The site on cytochrome c oxidase subunit VIb from Agaricomycotina poses a mixed chemical problem. Its helices present aromatic rings and a leucine among charged side chains, so a small helical binder has to cover greasy surface while accommodating the charges beside it.

Target sequence: MSSAAPKRDDRKRCWDSRDAYFLCLDKANLLAPGSETGSTCAKERKGYEASCAKSWVEYFDKRRVLDARQKAMVAAQEEQNKSRQR

Starting minibinder, 63 residues: HSSNKSKADKAVLIAIIERLLRKLKRRRRKLEAMADGSSDITEKLSDVQDEINIVNDLIADLQ

The two are predicted to dock like this:
């Protein structure tokens, strides 16, 4: 309605579609894009791939996994520190 | 120690996003060569520059 088609709509649609797909993965307790089975998050993935350039999809997919791995490493280090090991 | 994997993770992300940055800069150069004052090319230049700025910020955050 509004500003239906500024040139930035493609980027906003990409970001929004990415967020919708990743939220769907979060609700399904899935970490890695592509680990879903059957039709789980299939519609969201399709919209995401259609809305974003392939290079951005590759970056966002990789970033999600690496961010989670990094957070898990930090959490594991904190648990080890609390168990009286450094 | 898990530190090597954390450094490798950052390096992988930087490599991916630097490749994207190079593609964006090539697109910007093409648009600049097409510049004729039209609002369409001007909007595309602004959009690609916004993406370049986002990408540069991401690279800075990873370093």
């Amino acid at each position: 309605m509004s500003s239906a088609a500024p040139k930035r709509d493609d980027r906003k649609r990409c970001w929004d579609s990415r967020d919708a797909y990743f939220l769907c993965l979060d609700k399904a307790n899935l970490l890695a894009p592509g680990s879903e089975t059957g039709s789980t998050c299939a519609k969201e993935r399709k919209g995401y791939e259609a809305s974003c350039a392939k290079s951005w999809v590759e970056y966002f997919d990789k970033r999600r996994v690496l961010d989670a791995r990094q957070k898990a490493m930090v959490a594991a280090q904190e648990e080890q520190n609390k168990s009286r090991q450094r | 120690h898990s530190s090597n994997k954390s450094k490798a993770d950052k390096a992988v992300l930087i490599a991916i996003i630097e490749r994207l940055l190079r593609k964006l800069k090539r697109r910007r150069r093409k648009l600049e060569a097409m510049a004729d004052g039209s609002s369409d090319i001007t909007e595309k230049l602004s959009d690609v520059q916004d993406e370049i700025n986002i990408v540069n910020d991401l690279i800075a955050d990873l370093q």

All structures and binding outcomes here came from evaluating computer-modelled interfaces, and none was measured.

At the start, the binder's first helix ran along the target from Ser55 to Arg69, and its second helix faced target Lys7, Arg8, Arg11, Trp56 and Tyr59. Every change was made in the binder, on the running best.

## Variant 1: positions 20 and 58

The thing to know about leucine 20 to methionine with leucine 58 to isoleucine is that the pair strengthened the predicted interaction. Met20, in the first helix, lay against target Ser55 and Trp56, and Ile58, in the second, against target Trp56 and Tyr59, just as the leucines had. Binder Asp47 and Asp50 lost their salt bridges to target Arg11. A better fit around the aromatic rings is plausible, but the contacts did not explain the gain or single out either change. Both were carried forward.

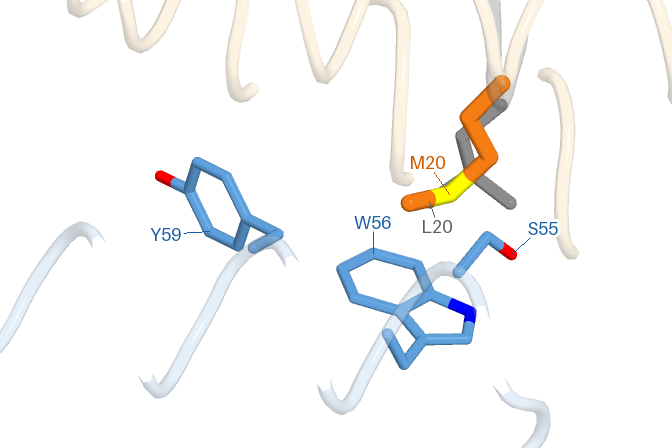
Leucine 20 to methionine, with the old side chain gray, the new one orange, and target Ser55, Trp56 and Tyr59 blue. Each close-up shows one of several predicted models, with close polar atoms joined by dashes; only those that persist from model to model count as bonds in the text.

## Variant 2: position 54

The isoleucine 54 to glycine substitution sharply reduced predicted affinity. Ile54 had rested against target Arg11 and Trp56, and without it the binder could not be placed reliably. Glycine removes the whole side chain and also destabilizes helices, so both lost packing and a looser second helix may have contributed.

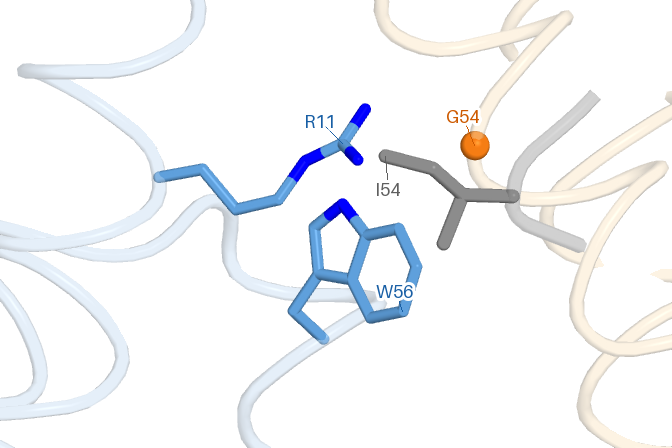
Isoleucine 54 to glycine, beside target Arg11 and Trp56.

## Variant 3: position 16

Computed for isoleucine 16 to arginine: much weaker binding. Ile16 had nestled among target Glu58, Tyr59 and Lys62, whereas the arginine variant gave no trustworthy complex. Arginine could in principle pair with that glutamate, but it probably fitted poorly against the ring and brought positive charge too near the lysine.

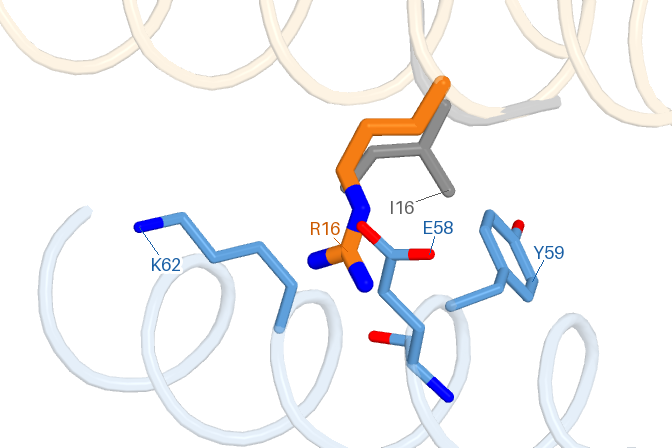
Isoleucine 16 to arginine, overlaid on the earlier pose with target Glu58, Tyr59 and Lys62.

## Variant 4: positions 1 and 9

Computationally, the binder carrying histidine 1 to asparagine and aspartate 9 to phenylalanine bound unfavorably compared with the running best. Position 1 had no lasting contact in either form. Asp9 had touched target Leu66 and formed a salt bridge with target Arg69. Phe9 kept the leucine and reached target Gln70, but could not replace the charge pair. Binder Val12 also lost target Lys62, and binder Ile16 lost target Glu58, suggesting a disturbance further along the helix.

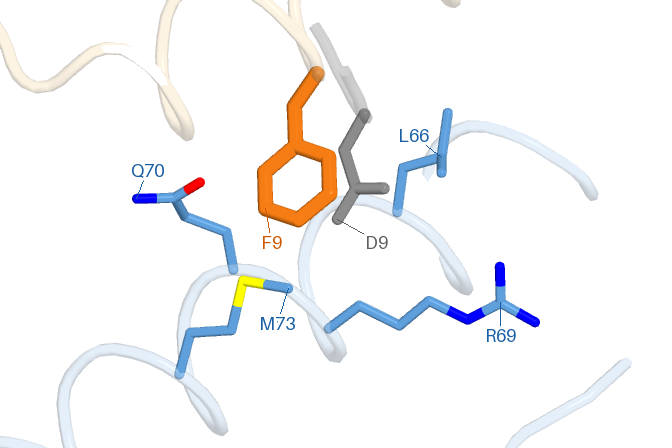
Aspartate 9 to phenylalanine, near target Leu66, Arg69, Gln70 and Met73.

## Variant 5: positions 20 and 51

The point about methionine 20 to histidine with glutamate 51 to glutamine is that they greatly weakened the modelled interaction. Both original residues had touched target Trp56, with Glu51 also hydrogen bonding to it, and no dependable binding arrangement remained. Histidine may be too polar and rigid to stand in for methionine, though the loss of glutamate's charge could also have mattered.

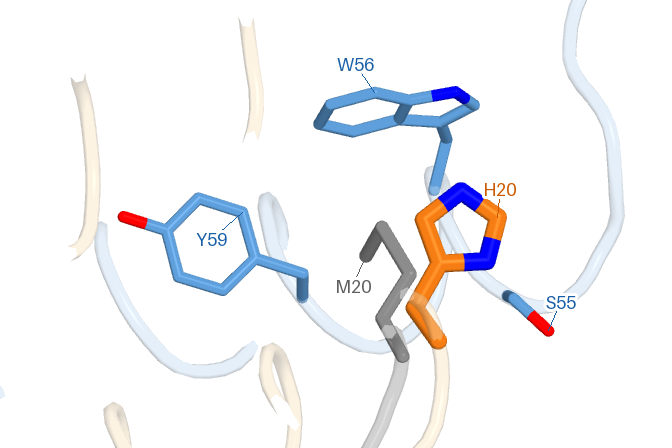
Methionine 20 to histidine, with target Ser55, Trp56 and Tyr59.

## Variant 6: positions 51 and 54

The glutamate 51 to leucine and isoleucine 54 to aspartate substitutions cut predicted affinity severely. The binder no longer had a credible position on the target. Leucine cannot make Glu51's hydrogen bond to target Trp56, and aspartate put a charge where Ile54 had covered that ring. The glycine variant makes position 54 a reasonable suspect, without clearing position 51.

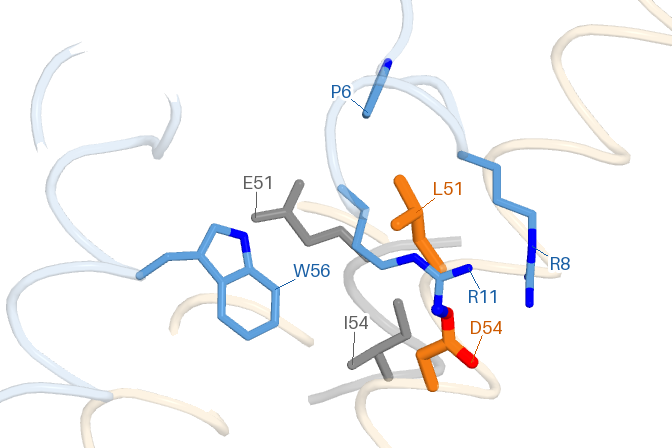
Glutamate 51 to leucine and isoleucine 54 to aspartate, near target Pro6, Arg8, Arg11 and Trp56.

## Variant 7: position 9

Computed for aspartate 9 to tryptophan: weaker binding. Like phenylalanine, tryptophan lay against target Leu66 and Gln70 and gave up the salt bridge to target Arg69. A new salt bridge between binder Glu51 and target Arg11 did not make up the difference. Since this change came alone, it suggests that this spot suited a small acid better than a large ring.

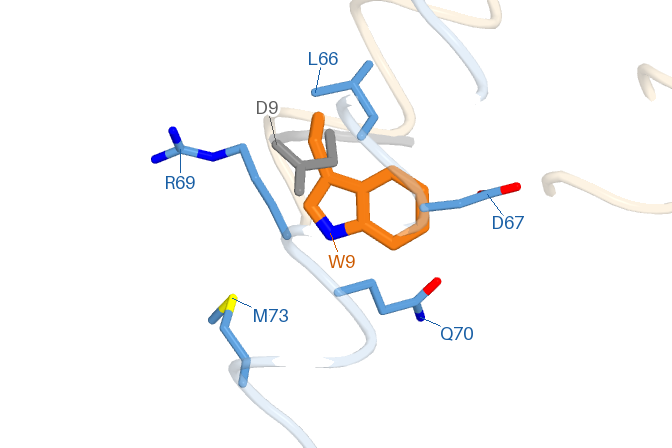
Aspartate 9 to tryptophan, among target Leu66, Arg69 and Gln70.

## Variant 8: position 6

Computationally, the binder carrying serine 6 to histidine bound comparably to the running best. Ser6, in the N-terminal loop, had only grazed target Gln70 and Met73, while His6 leaned on that glutamine and hydrogen bonded to it. An exposed hydrogen bond largely replaces bonds to water, which may be why it added so little. The change was not kept.

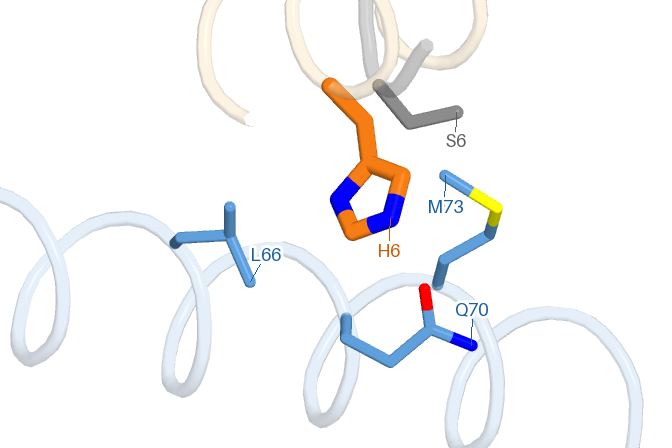
Serine 6 to histidine, with the old binder overlaid on the new pose beside target Leu66, Gln70 and Met73.

## Variant 9: positions 13 and 58

What matters about leucine 13 to glutamate with isoleucine 58 to valine is that they drastically weakened the predicted interaction. Leu13 had been surrounded by target Tyr59, Lys62, Arg63 and Leu66, and Ile58 had covered target Trp56 and Tyr59. The variant yielded no convincing complex. Lysine and arginine offer hydrocarbon stems as well as charged tips, so glutamate probably faced costly burial despite its basic neighbors. The shorter valine may have added to the loss.

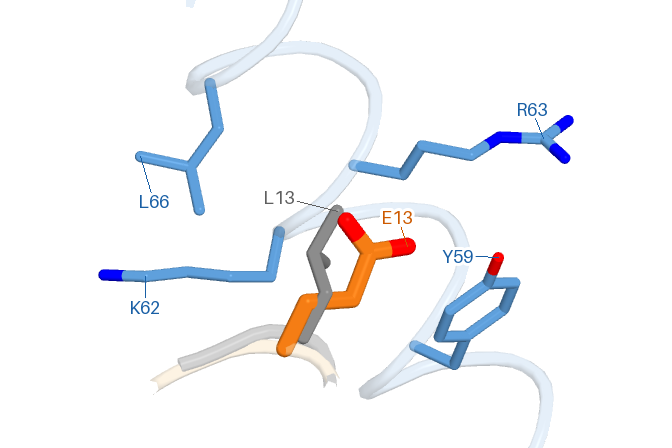
Leucine 13 to glutamate, overlaid on the earlier pose with target Tyr59, Lys62, Arg63 and Leu66.

## Variant 10: position 5

The lysine 5 to leucine substitution enhanced predicted affinity. Lys5, in the N-terminal loop, had touched target Met73 but sat close to the positive charge of target Arg69. Leu5 settled against target Leu66 instead. Relief of repulsion and a new hydrophobic contact probably both helped, and this became the running best.

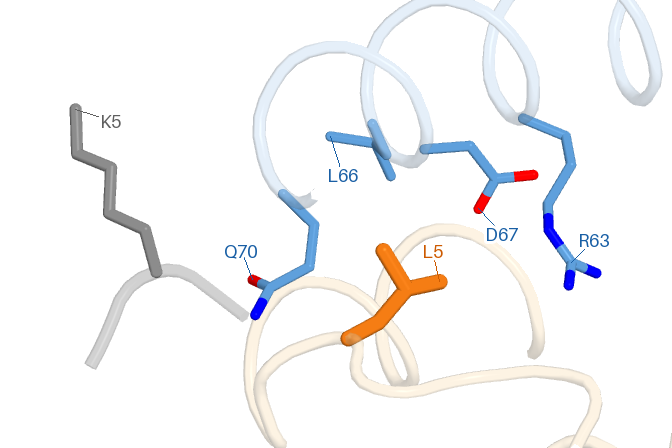
Lysine 5 to leucine, with the old binder overlaid on the new pose near target Arg63, Leu66, Asp67 and Gln70.

## Variant 11: positions 43 and 62

Computed for glutamate 43 to methionine with leucine 62 to isoleucine: essentially unaltered binding. Position 43 made no persistent contact either way. Near the second helix's far end, Leu62 had skimmed target Tyr59 and Arg63, and Ile62 met the tyrosine more fully, without evident benefit. Neither change was retained.

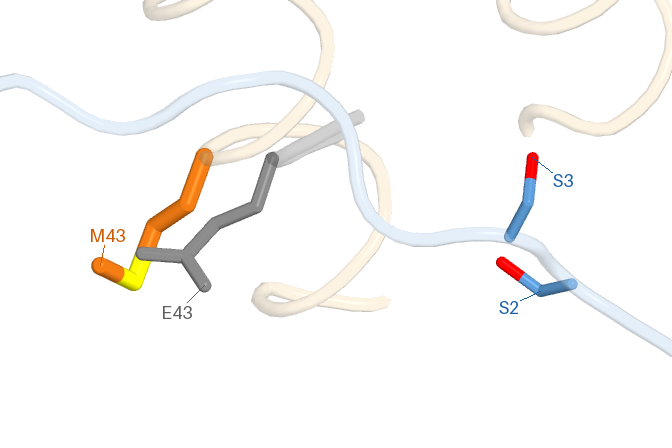
Glutamate 43 to methionine, with target Ser2 and Ser3.

## Variant 12: position 5

Computationally, the binder carrying leucine 5 to isoleucine bound less well than the running best. Where leucine had sat against target Leu66, isoleucine only brushed target Arg63, Leu66 and Asp67. The two are similarly hydrophobic, so shape is the likely reason: isoleucine branches closer to the backbone and places less bulk at its tip. Leu5 stayed.

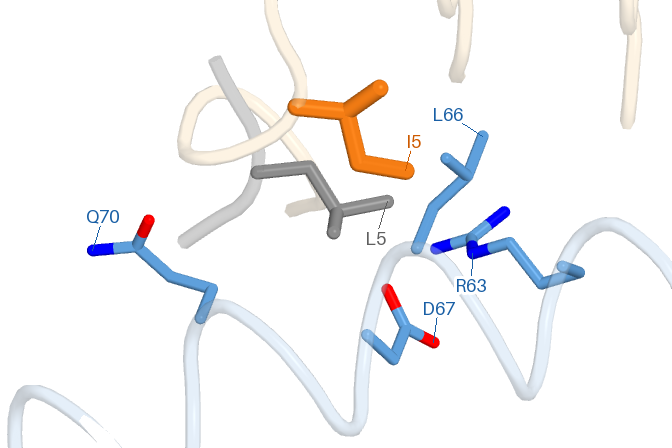
Leucine 5 to isoleucine, near target Arg63, Leu66, Asp67 and Gln70.

## Variant 13: positions 17 and 51

The thing to know about isoleucine 17 to leucine with glutamate 51 to tryptophan is that they strengthened the modelled interaction. Trp51 gave up glutamate's hydrogen bond to target Trp56 but spread across target Arg11, Trp15 and Trp56. A broad indole ring suits such a patch of aromatics and arginine. Position 17 kept target Tyr59 and lost target Trp56, while binder Ile58 lost target Tyr59. The tryptophan offers a tempting explanation, but neither change was tested alone. Both were carried forward.

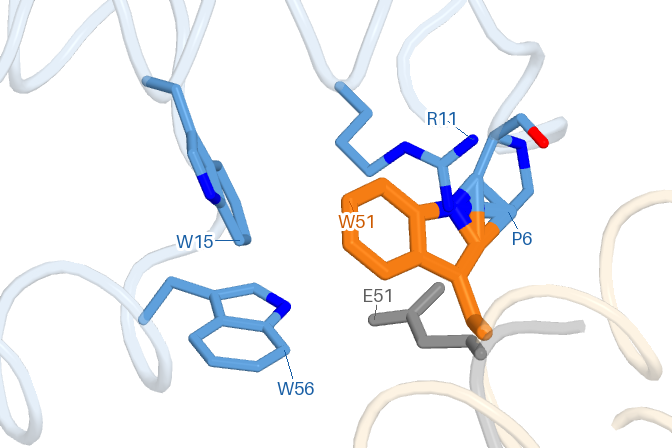
Glutamate 51 to tryptophan, with target Pro6, Arg11, Trp15 and Trp56.

## Variant 14: positions 9 and 17

The aspartate 9 to threonine and leucine 17 to phenylalanine substitutions greatly reduced predicted affinity. Asp9 had touched target Leu66, and Leu17 target Tyr59. The binder now sat differently, with neither new residue in steady contact. Phenylalanine may have been too bulky beside the tyrosine, but its effect could not be separated from threonine's.

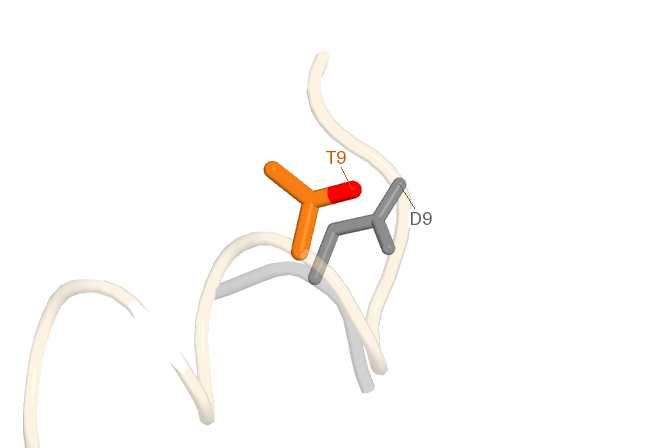
Aspartate 9 to threonine, with the old binder overlaid on the new pose and no target residue near enough to draw.

## Variant 15: positions 16 and 20

Computed for isoleucine 16 to tryptophan with methionine 20 to leucine: far weaker binding. Trp16 kept target Glu58 and Tyr59 but lost target Lys62, as did binder Val12. Leu20 retained target Trp56 but not target Ser55. Leucine had reached both in the starting design, so the large ring may have propped the helix away, though the changes were not isolated.

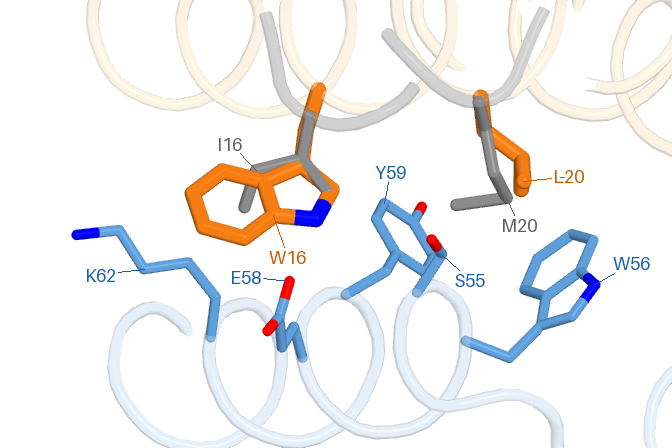
Isoleucine 16 to tryptophan and methionine 20 to leucine, with target Ser55, Trp56, Glu58, Tyr59 and Lys62.

## Variant 16: positions 19 and 27

Computationally, the binder carrying arginine 19 to lysine and arginine 27 to leucine bound about as well as the running best. Arg19's salt bridge with target Glu58 dwindled to a glancing contact, while Leu27 reached target Ala5 from a previously unengaged position. Binder Leu17, Met20 and Lys44 gained contacts with target Trp56, Tyr59 and Ala5, respectively. The gains and the loss may have cancelled, and neither change was kept.

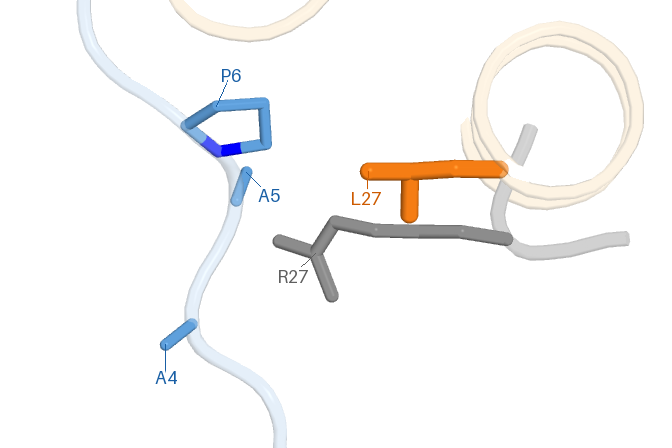
Arginine 27 to leucine, beside target Ala4, Ala5 and Pro6.

## What the target wants

The best design overall was variant 13, which combined Leu5, Leu17, Met20, Trp51 and Ile58. It was predicted to bind far better than the start, through a confidently modelled interface.

Final sequence: HSSNLSKADKAVLIAILERMLRKLKRRRRKLEAMADGSSDITEKLSDVQDWINIVNDIIADLQ

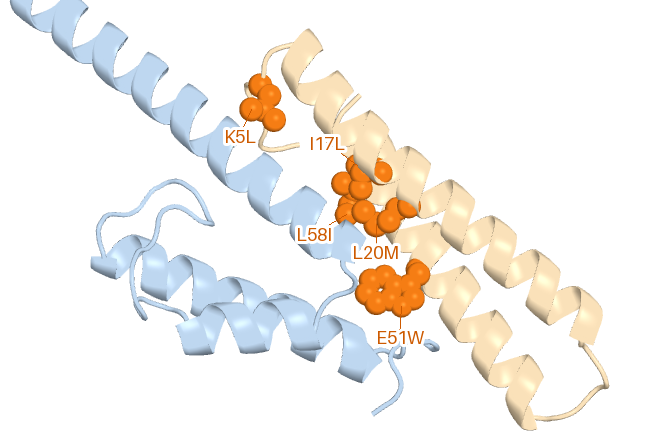
The final complex, with the target pale blue, the binder pale orange, and side chains that differ from the start as orange spheres.

The predictions favor hydrophobic cover over target Trp56 and Tyr59 and the stem of target Lys62. Medium-sized nonpolar side chains supplied it: binder Leu13, Ile16, Leu17 and Met20 on the first helix, and Ile54, Val55 and Ile58 on the second. At one end, the favored design had tryptophan at position 51, facing target Arg11 and Trp15. At the other, leucine at position 5 outperformed lysine and isoleucine beside target Leu66, and aspartate at position 9 did better than the variants bearing aromatics there.

The predictions argue against charge at binder positions 13, 16 and 54, glycine at 54, histidine at 20 and large rings at 16 or 17, although only arginine at 16 and glycine at 54 were tested alone. Variants with extra peripheral contacts at positions 6, 27 or 62 brought no clear predicted gain.